Interviewer: The target is large ribosomal subunit protein eL30 from Thermoprotei: MSQGVSVDSIIKNIVRGGKITIGFRVSSKLLKMGKLKAVILAEGSPKNIVSDTLYYARLGGVPVIMFKGSSMDLGGLIGKPFPVTVIGIIDPGNVSMDTIKEVAIK

The starting antibody Fv, numbered sequentially along each chain, is: VH: QVELVQSGAEVKKPGESLKISCKGSGYDFTKHIVGWVRQAPGKGLEWMGEILPEVGYIEYSPSFQGQVTISADKSISTAYLQWSSLKASDTAMYYCARDSDSTDALHYWGQGTLVTVSS VL: DIALTQPASVSGSPGQSITISCTGTSSYVGNGYFLSWYQQHPGKAPKLMIYEANKRPSGVSNRFSGSKSGNTASLTISGLQAEDEADYYCSSSADGMGTIVFGGGTKLTVL

Backbone model:
Amino acid sequence: MSQGVSVDSIIKNIVRGGKITIGFRVSSKLLKMGKLKAVILAEGSPKNIVSDTLYYARLGGVPVIMFKGSSMDLGGLIGKPFPVTVIGIIDPGNVSMDTIKEVAIK
Amino acid sequence: QVELVQSGAEVKKPGESLKISCKGSGYDFTKHIVGWVRQAPGKGLEWMGEILPEVGYIEYSPSFQGQVTISADKSISTAYLQWSSLKASDTAMYYCARDSDSTDALHYWGQGTLVTVSS
Amino acid sequence: DIALTQPASVSGSPGQSITISCTGTSSYVGNGYFLSWYQQHPGKAPKLMIYEANKRPSGVSNRFSGSKSGNTASLTISGLQAEDEADYYCSSSADGMGTIVFGGGTKLTVL
Repeated sequence: MSQGVSVDSIIKNIVRGGKITIGFRVSSKLLKMGKLKAVILAEGSPKNIVSDTLYYARLGGVPVIMFKGSSMDLGGLIGKPFPVTVIGIIDPGNVSMDTIKEVAIK
Repeated sequence: QVELVQSGAEVKKPGESLKISCKGSGYDFTKHIVGWVRQAPGKGLEWMGEILPEVGYIEYSPSFQGQVTISADKSISTAYLQWSSLKASDTAMYYCARDSDSTDALHYWGQGTLVTVSS
Repeated sequence: DIALTQPASVSGSPGQSITISCTGTSSYVGNGYFLSWYQQHPGKAPKLMIYEANKRPSGVSNRFSGSKSGNTASLTISGLQAEDEADYYCSSSADGMGTIVFGGGTKLTVL
């Protein structure tokens, strides 16, 4: 899976085919309620967003896909003209949870 | 175009119940947090609480916990603020507000609902 | 306890620059990400002027700028105009996960 598919490609496939939320506040509330299957986090986001997202994901056993880049880079990856810090994944669509767990940070 | 339209002004007596509304249009109502802000006459802004309609997640300011009920009806894209028993100190302007797609700040505001509670 | 402290009033003459301060803890002000400023004219809803401490939304004049140093944020209005006369509020959310708070507000008078 990871051998033939980049993290960037997995992110694009989830956003294209899945049900997601964009933004830290919306995604963090869903994360706290246990409503997310996974979360995508831009590594270059503000420190408190990164640390809080990681904290609540760990508490809930929710996989974190770390995007290596700025929030502007993540926005660009998914076709948005604005910075994106956190993407909440309600439904990964055609991307399996095994694939997500394989590329998620440990 | 994002728009938040609130219900009209209310004149009430202490002890009466009240439910005011905030209808969102021009966006996916369920995917954005709607917050409620109080402003007593001549006073500042106070955040009361918020709801994420997608899942019904509600967070209250400690000052307003147990004092009001926040709710939403996704089928008509409307958020509500409600009192079971009004007090004279509830006299205030009440705003609903929403973030933008690009910020976590309160970018969009309703026009306000004036609530007057007097004997 | 007030989480964000603002002066009650400030004044300036047309064409001057004025600064409104907002002081709080490192949680509310120091990180700056959730720090925002709102303008409110009498009888009107607030309008977002600054977000993330120093960024302007589309449609807000570049006469308005935000900054922070330590646990104090500042809204600066240059080239003061009569229509700038309004109440100004800073706002933040500790940790970004907590409740939103507003400062007590500052009445700007244009002399």

Designer: All structures and outcomes here come from computed predictions of the interface, not from measurements.

Interviewer: Does VL p.Phe34Met disrupt association with the target?

Designer: No, predicted association is essentially unaffected. This CDR-L1 residue trades its contact with target Phe24 for one with Arg25, and the swap is not kept.

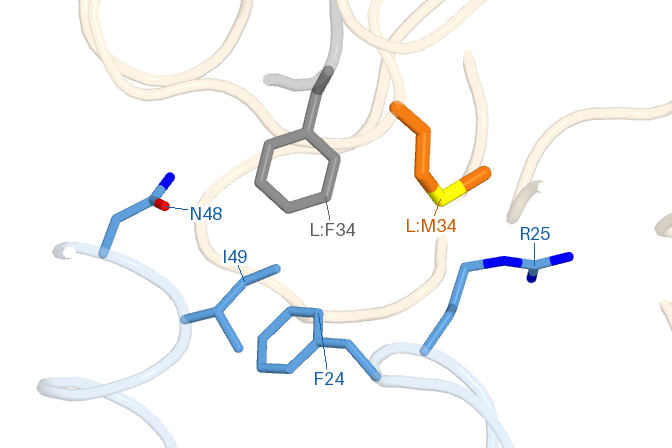
VL p.Phe34Met, old side chain gray and new orange, with target Phe24, Arg25, Asn48 and Ile49 in blue. Only one of the repeated predictions is pictured each time, with dashes for its possible hydrogen bonds; the text goes by what most predictions agree on, which may be fewer bonds.

Interviewer: I need a binder at least as good as the starting design. Does VH p.Leu52Val/p.Tyr57Gln/p.Asp101Val clear that bar?

Designer: Yes, it is predicted to match the start, without replacing it. VH Val52 still meets target Val26 and Leu30, VH Gln57 keeps target Met33 but loses Lys29, and VH Val101 adds target Ile22 and Gly23. Gains and losses may cancel.

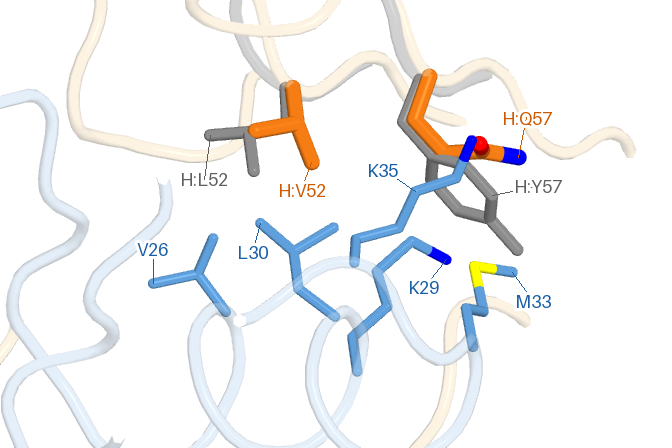
VH p.Leu52Val/p.Tyr57Gln near target Val26, Lys29, Leu30 and Met33, with the old binder overlaid on the new pose.

Interviewer: Is VH p.Glu50Trp harmful or helpful?

Designer: Very harmful, the predictions suggest. VH Glu50 in CDR-H2 forms salt bridges with target Arg25 and Lys29. A bulky, neutral tryptophan cannot make them, which may be why the mutant has no reliable placement.

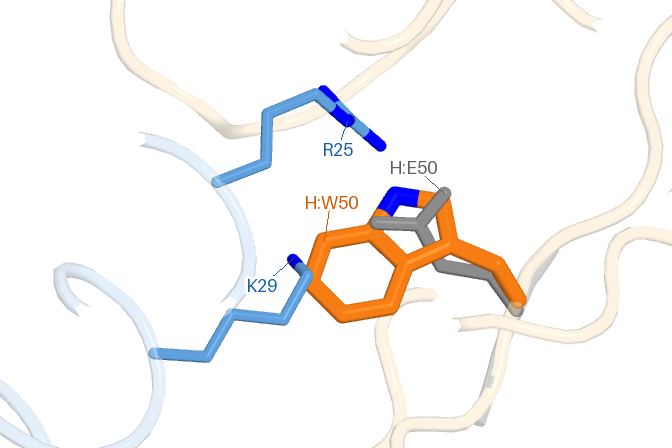
VH p.Glu50Trp overlaid on the earlier pose, with target Arg25 and Lys29.

Interviewer: Does VH p.Leu52His disrupt association?

Designer: Yes, predicted association is weakened. The CDR-H2 leucine rests against Val26 and Leu30 on a target helix. Polar histidine probably suits that greasy patch less well, though the mutant's pose is uncertain.

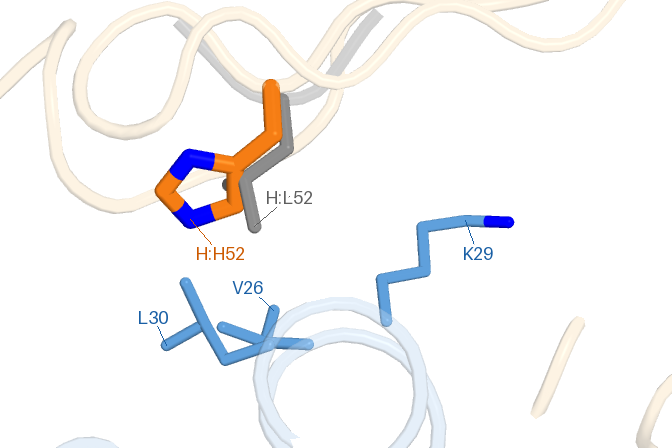
VH p.Leu52His overlaid on the earlier pose, with target Val26, Lys29 and Leu30.

Interviewer: Does VH p.Glu50Tyr at least match the best design so far?

Designer: No, it is predicted to fall far short, with no dependable pose. Like tryptophan, tyrosine replaces the charge facing target Arg25 and Lys29 with a ring, so lost charge, added bulk or both could be responsible.

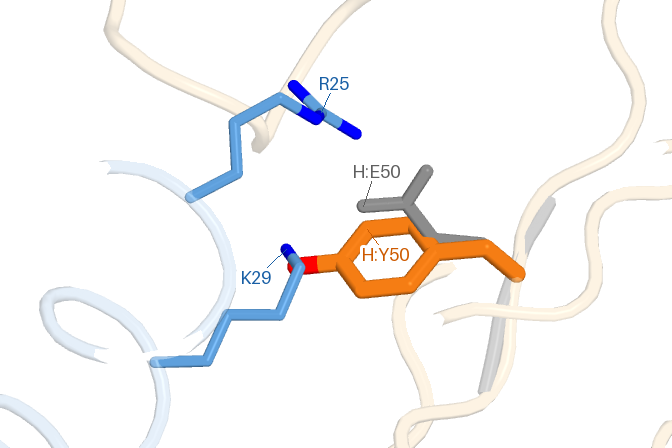
VH p.Glu50Tyr overlaid on the earlier pose, with target Arg25 and Lys29.

Interviewer: Is VL p.Gly96Met harmful or helpful?

Designer: Helpful, by prediction, and this becomes the best design so far. The CDR-L3 glycine only grazes target Phe24 and Arg25, whereas methionine lies against Phe24 and Asp52, plausibly filling unused space. VH Lys31 also no longer sits close to the like-charged target Lys19.

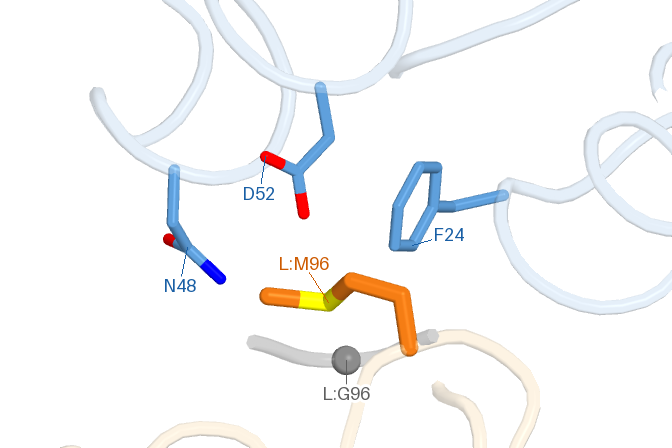
VL p.Gly96Met with target Phe24, Asn48 and Asp52.

Interviewer: Does VL p.Tyr33Arg disrupt association?

Designer: Yes, modelled association suffers. The CDR-L1 tyrosine covers target Phe24 and Ile49, a hydrophobic surface that likely prefers a ring to a charge. Where the arginine would sit is unclear.

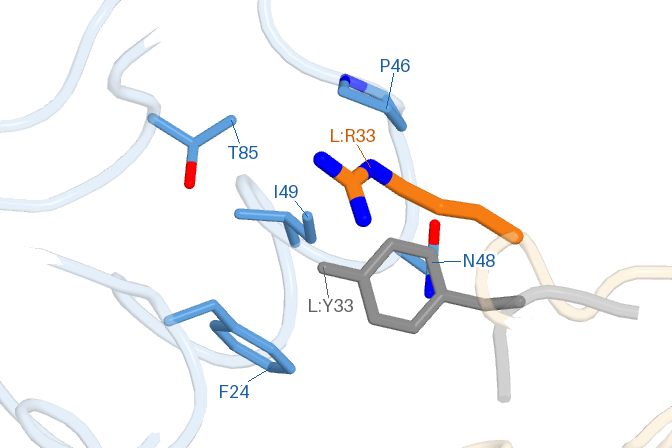
VL p.Tyr33Arg with target Phe24, Pro46, Ile49 and Thr85.

Interviewer: Is VH p.Glu50Tyr/p.Glu54Asp/p.Val55Tyr at least as good as the best design so far?

Designer: No, it falls far short in the predictions and cannot be placed reliably. Beforehand, VH Glu54 pairs with target Lys19 and VH Val55 touches target Leu30. The VH Glu50 swap is very damaging alone, so the other two cannot be judged.

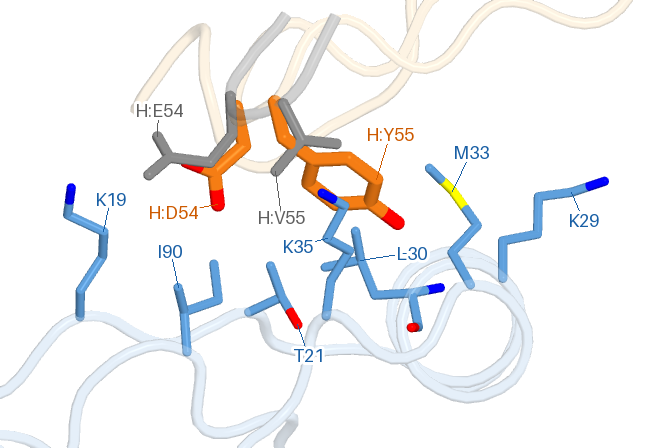
VH p.Glu54Asp/p.Val55Tyr overlaid on the earlier pose, with target Lys19, Leu30, Met33 and Ile90.

Interviewer: Is VH p.Ile33Phe harmful or helpful?

Designer: Severely harmful, as computed. This CDR-H1 isoleucine nestles against target Arg25, Val26 and Lys29. No convincing pose emerges with phenylalanine, perhaps because its ring is too large.

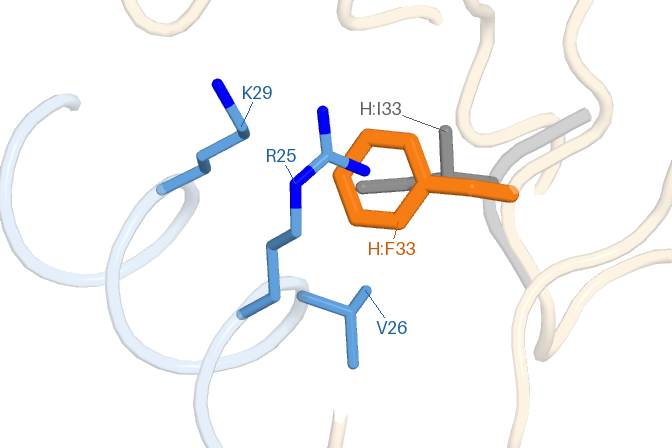
VH p.Ile33Phe overlaid on the earlier pose, with target Arg25, Val26 and Lys29.

Interviewer: Does VH p.Lys31Ser/p.Asp101Tyr with VL p.Phe34Tyr disrupt association?

Designer: No, predicted association is about the same, and none is kept. VH Tyr101 adds target Ile22, and VL Tyr34 hydrogen-bonds to target Asp52. However, VH Ser31 only brushes target Ile20, where lysine packed, and VH Ile33 loses target Arg25.

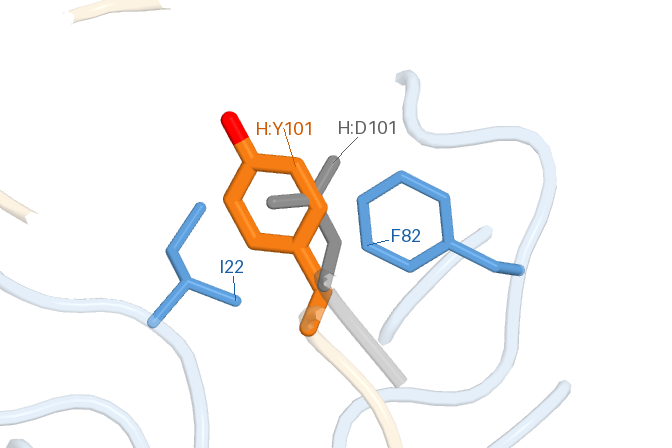
VH p.Asp101Tyr with target Ile22 and Phe82.

Interviewer: Does VH p.Ile33Trp clear the bar set by the best design so far?

Designer: No, it is predicted to fall far below it, with its pose unresolved. A second aromatic failure suggests that room beside target Arg25, Val26 and Lys29 is tight.

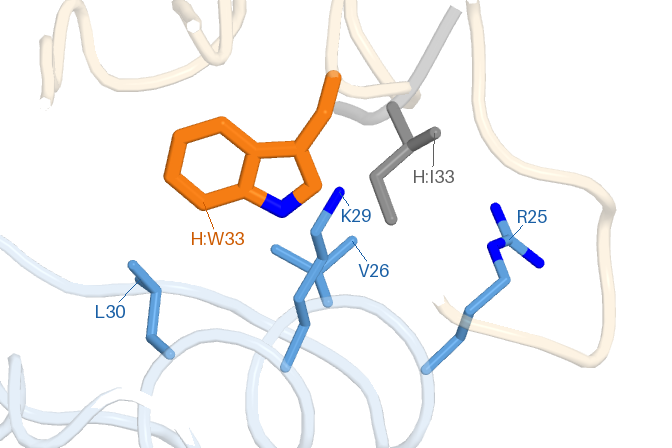
VH p.Ile33Trp with target Arg25, Val26, Lys29 and Leu30.

Interviewer: Is VH p.Ser102Glu harmful or helpful?

Designer: Greatly helpful, the predictions say, and it is carried forward. Both side chains at this CDR-H3 position touch target Phe82, so the local contact doesn't explain the gain. Elsewhere, VH Lys31 gains a hydrogen bond to the target's Ile20 backbone and VL Lys55 reaches target Pro83, although VH Glu59 loses its salt bridge to target Lys29.

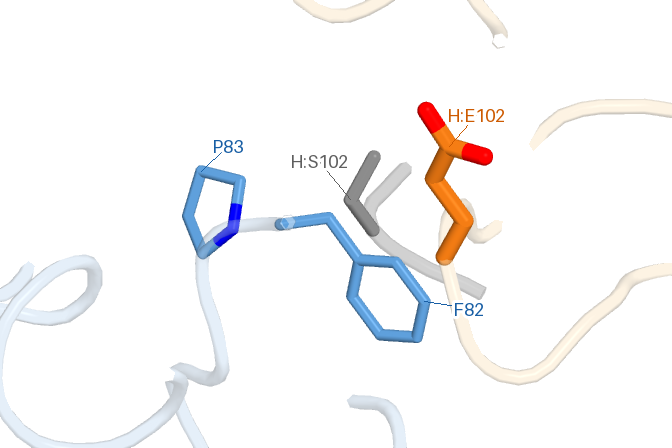
VH p.Ser102Glu with target Phe82 and Pro83.

Interviewer: Does VH p.Glu54Tyr/p.Asp104Glu with VL p.Met97Gly disrupt association?

Designer: No, predicted association is promoted, and all three stay. VH Tyr54 gives up the salt bridge to target Lys19 for hydrophobic contact with Leu30 and Ile90. The longer VH Glu104 keeps the hydrogen bonds to the backbone of target Phe24 and Arg25 and adds packing against Gly23 and Phe24. The backbone hydrogen bond at VL position 97 moves from target Lys29 to Arg25. No single swap can take the credit.

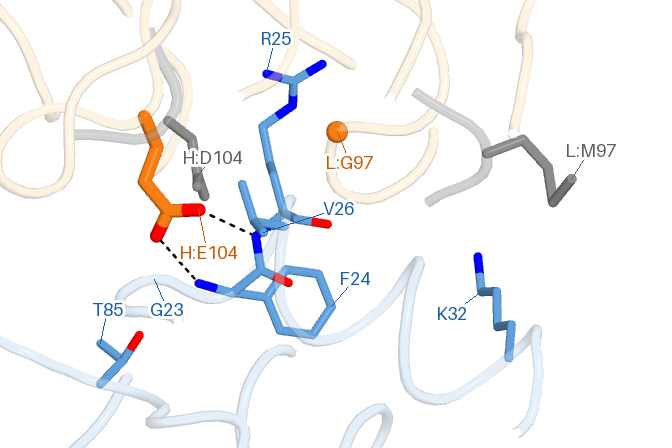
VH p.Asp104Glu and VL p.Met97Gly with target Gly23, Phe24, Arg25 and Lys32.

Interviewer: Does VL p.Tyr51Arg at least equal that design?

Designer: No, it is computed to fall far short. The framework tyrosine only skims target Phe82 and Pro83, and arginine finds no stable contact. The damage may be indirect, since VH Tyr54, Asp101 and Glu104 lose target Leu30, Ile22 and Gly23 respectively, though other contacts form.

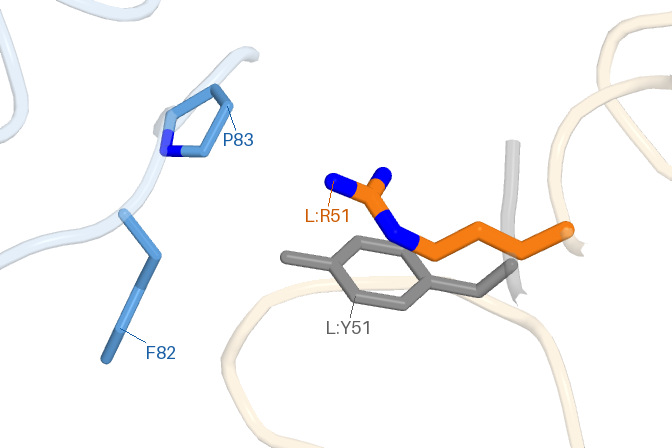
VL p.Tyr51Arg with target Phe82 and Pro83.

Interviewer: Is VH p.Lys31Leu harmful or helpful?

Designer: Helpful, as modelled, and it joins the best design so far. The CDR-H1 lysine touches target Thr21 and hydrogen-bonds to the Ile20 backbone, while leucine instead leans on Lys19 and Ile90. A neutral, hydrophobic side chain plausibly sits more comfortably beside that positive charge and nonpolar surface.

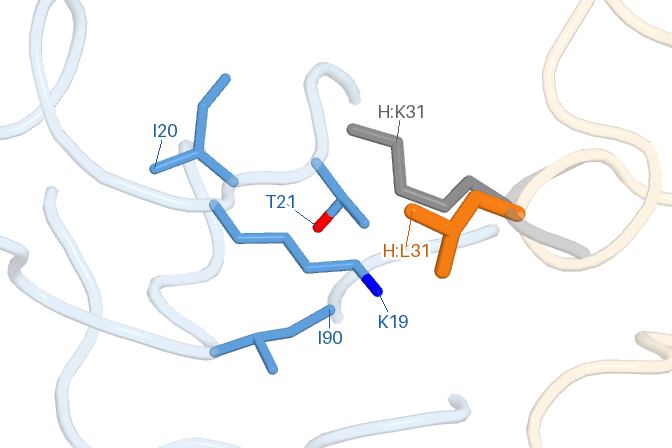
VH p.Lys31Leu with target Lys19, Ile20, Thr21 and Ile90.

Interviewer: Does VH p.Leu52Phe disrupt association?

Designer: Yes, association is expected to weaken. Phenylalanine keeps leucine's contacts with target Val26, Lys29 and Leu30, but VH Leu31 loses target Ile90. Since histidine also fares worse, rings may fit poorly here.

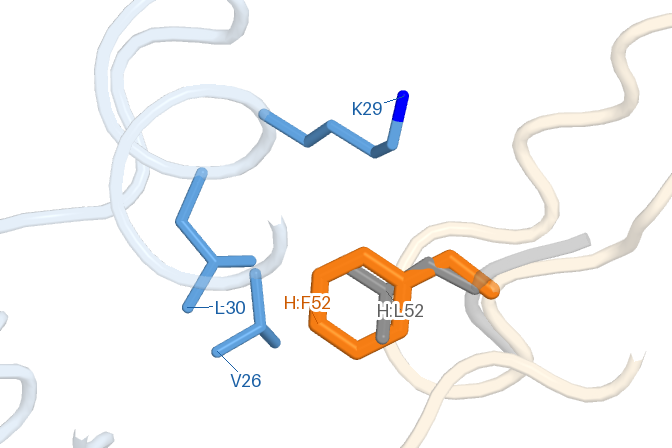
VH p.Leu52Phe with target Val26, Lys29 and Leu30.

Interviewer: Does VL p.Ile100Gln measure up to the best design so far?

Designer: Yes, it is a predicted match, but is not adopted. Either side chain scarcely reaches target Arg25, so little seems to be at stake.

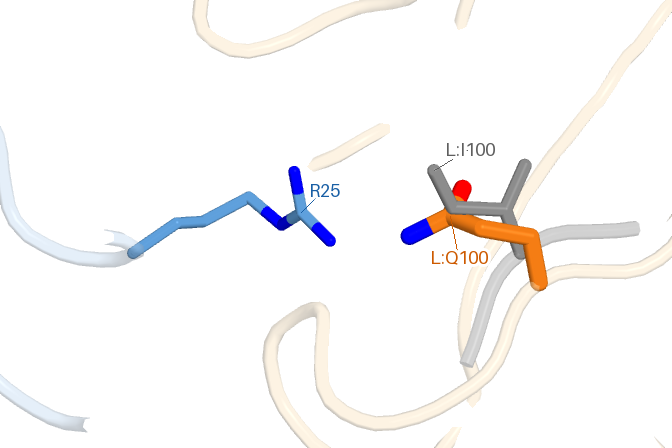
VL p.Ile100Gln with target Arg25.

Interviewer: Which design is best overall?

Designer: The one carrying VH p.Lys31Leu/p.Glu54Tyr/p.Ser102Glu/p.Asp104Glu and VL p.Gly96Met/p.Met97Gly. It is predicted to be far better than the start, with a confidently modelled interface.

Its sequence is: VH: QVELVQSGAEVKKPGESLKISCKGSGYDFTLHIVGWVRQAPGKGLEWMGEILPYVGYIEYSPSFQGQVTISADKSISTAYLQWSSLKASDTAMYYCARDSDETEALHYWGQGTLVTVSS VL: DIALTQPASVSGSPGQSITISCTGTSSYVGNGYFLSWYQQHPGKAPKLMIYEANKRPSGVSNRFSGSKSGNTASLTISGLQAEDEADYYCSSSADMGGTIVFGGGTKLTVL

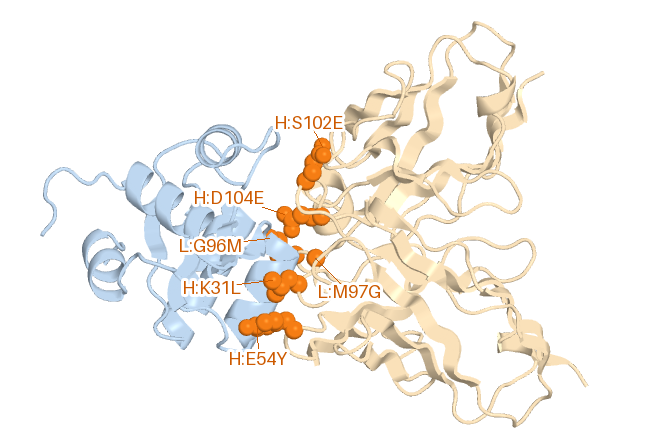
The final complex, target pale blue and binder pale orange, with side chains that differ from the start as orange spheres.

Interviewer: What does this target want from a binder?

Designer: The predictions favor a close fit around the target helix bearing Phe24, Arg25, Val26, Lys29 and Leu30. That means acidic VH Glu50 for its positive charges, aliphatic VH Ile33 and Leu52 against its side, and hydrophobic VL Met96 at target Phe24.

Around that core, they favor nonpolar VH Leu31 near target Ile90, aromatic VL Tyr33 over target Ile49, and VH Glu102 beside target Phe82, whose large benefit remains unexplained. VH Tyr54, VH Glu104 and VL Gly97 are supported only as a group. They disfavor rings at VH positions 33, 50 and 52, and arginine in place of VL Tyr33 or Tyr51.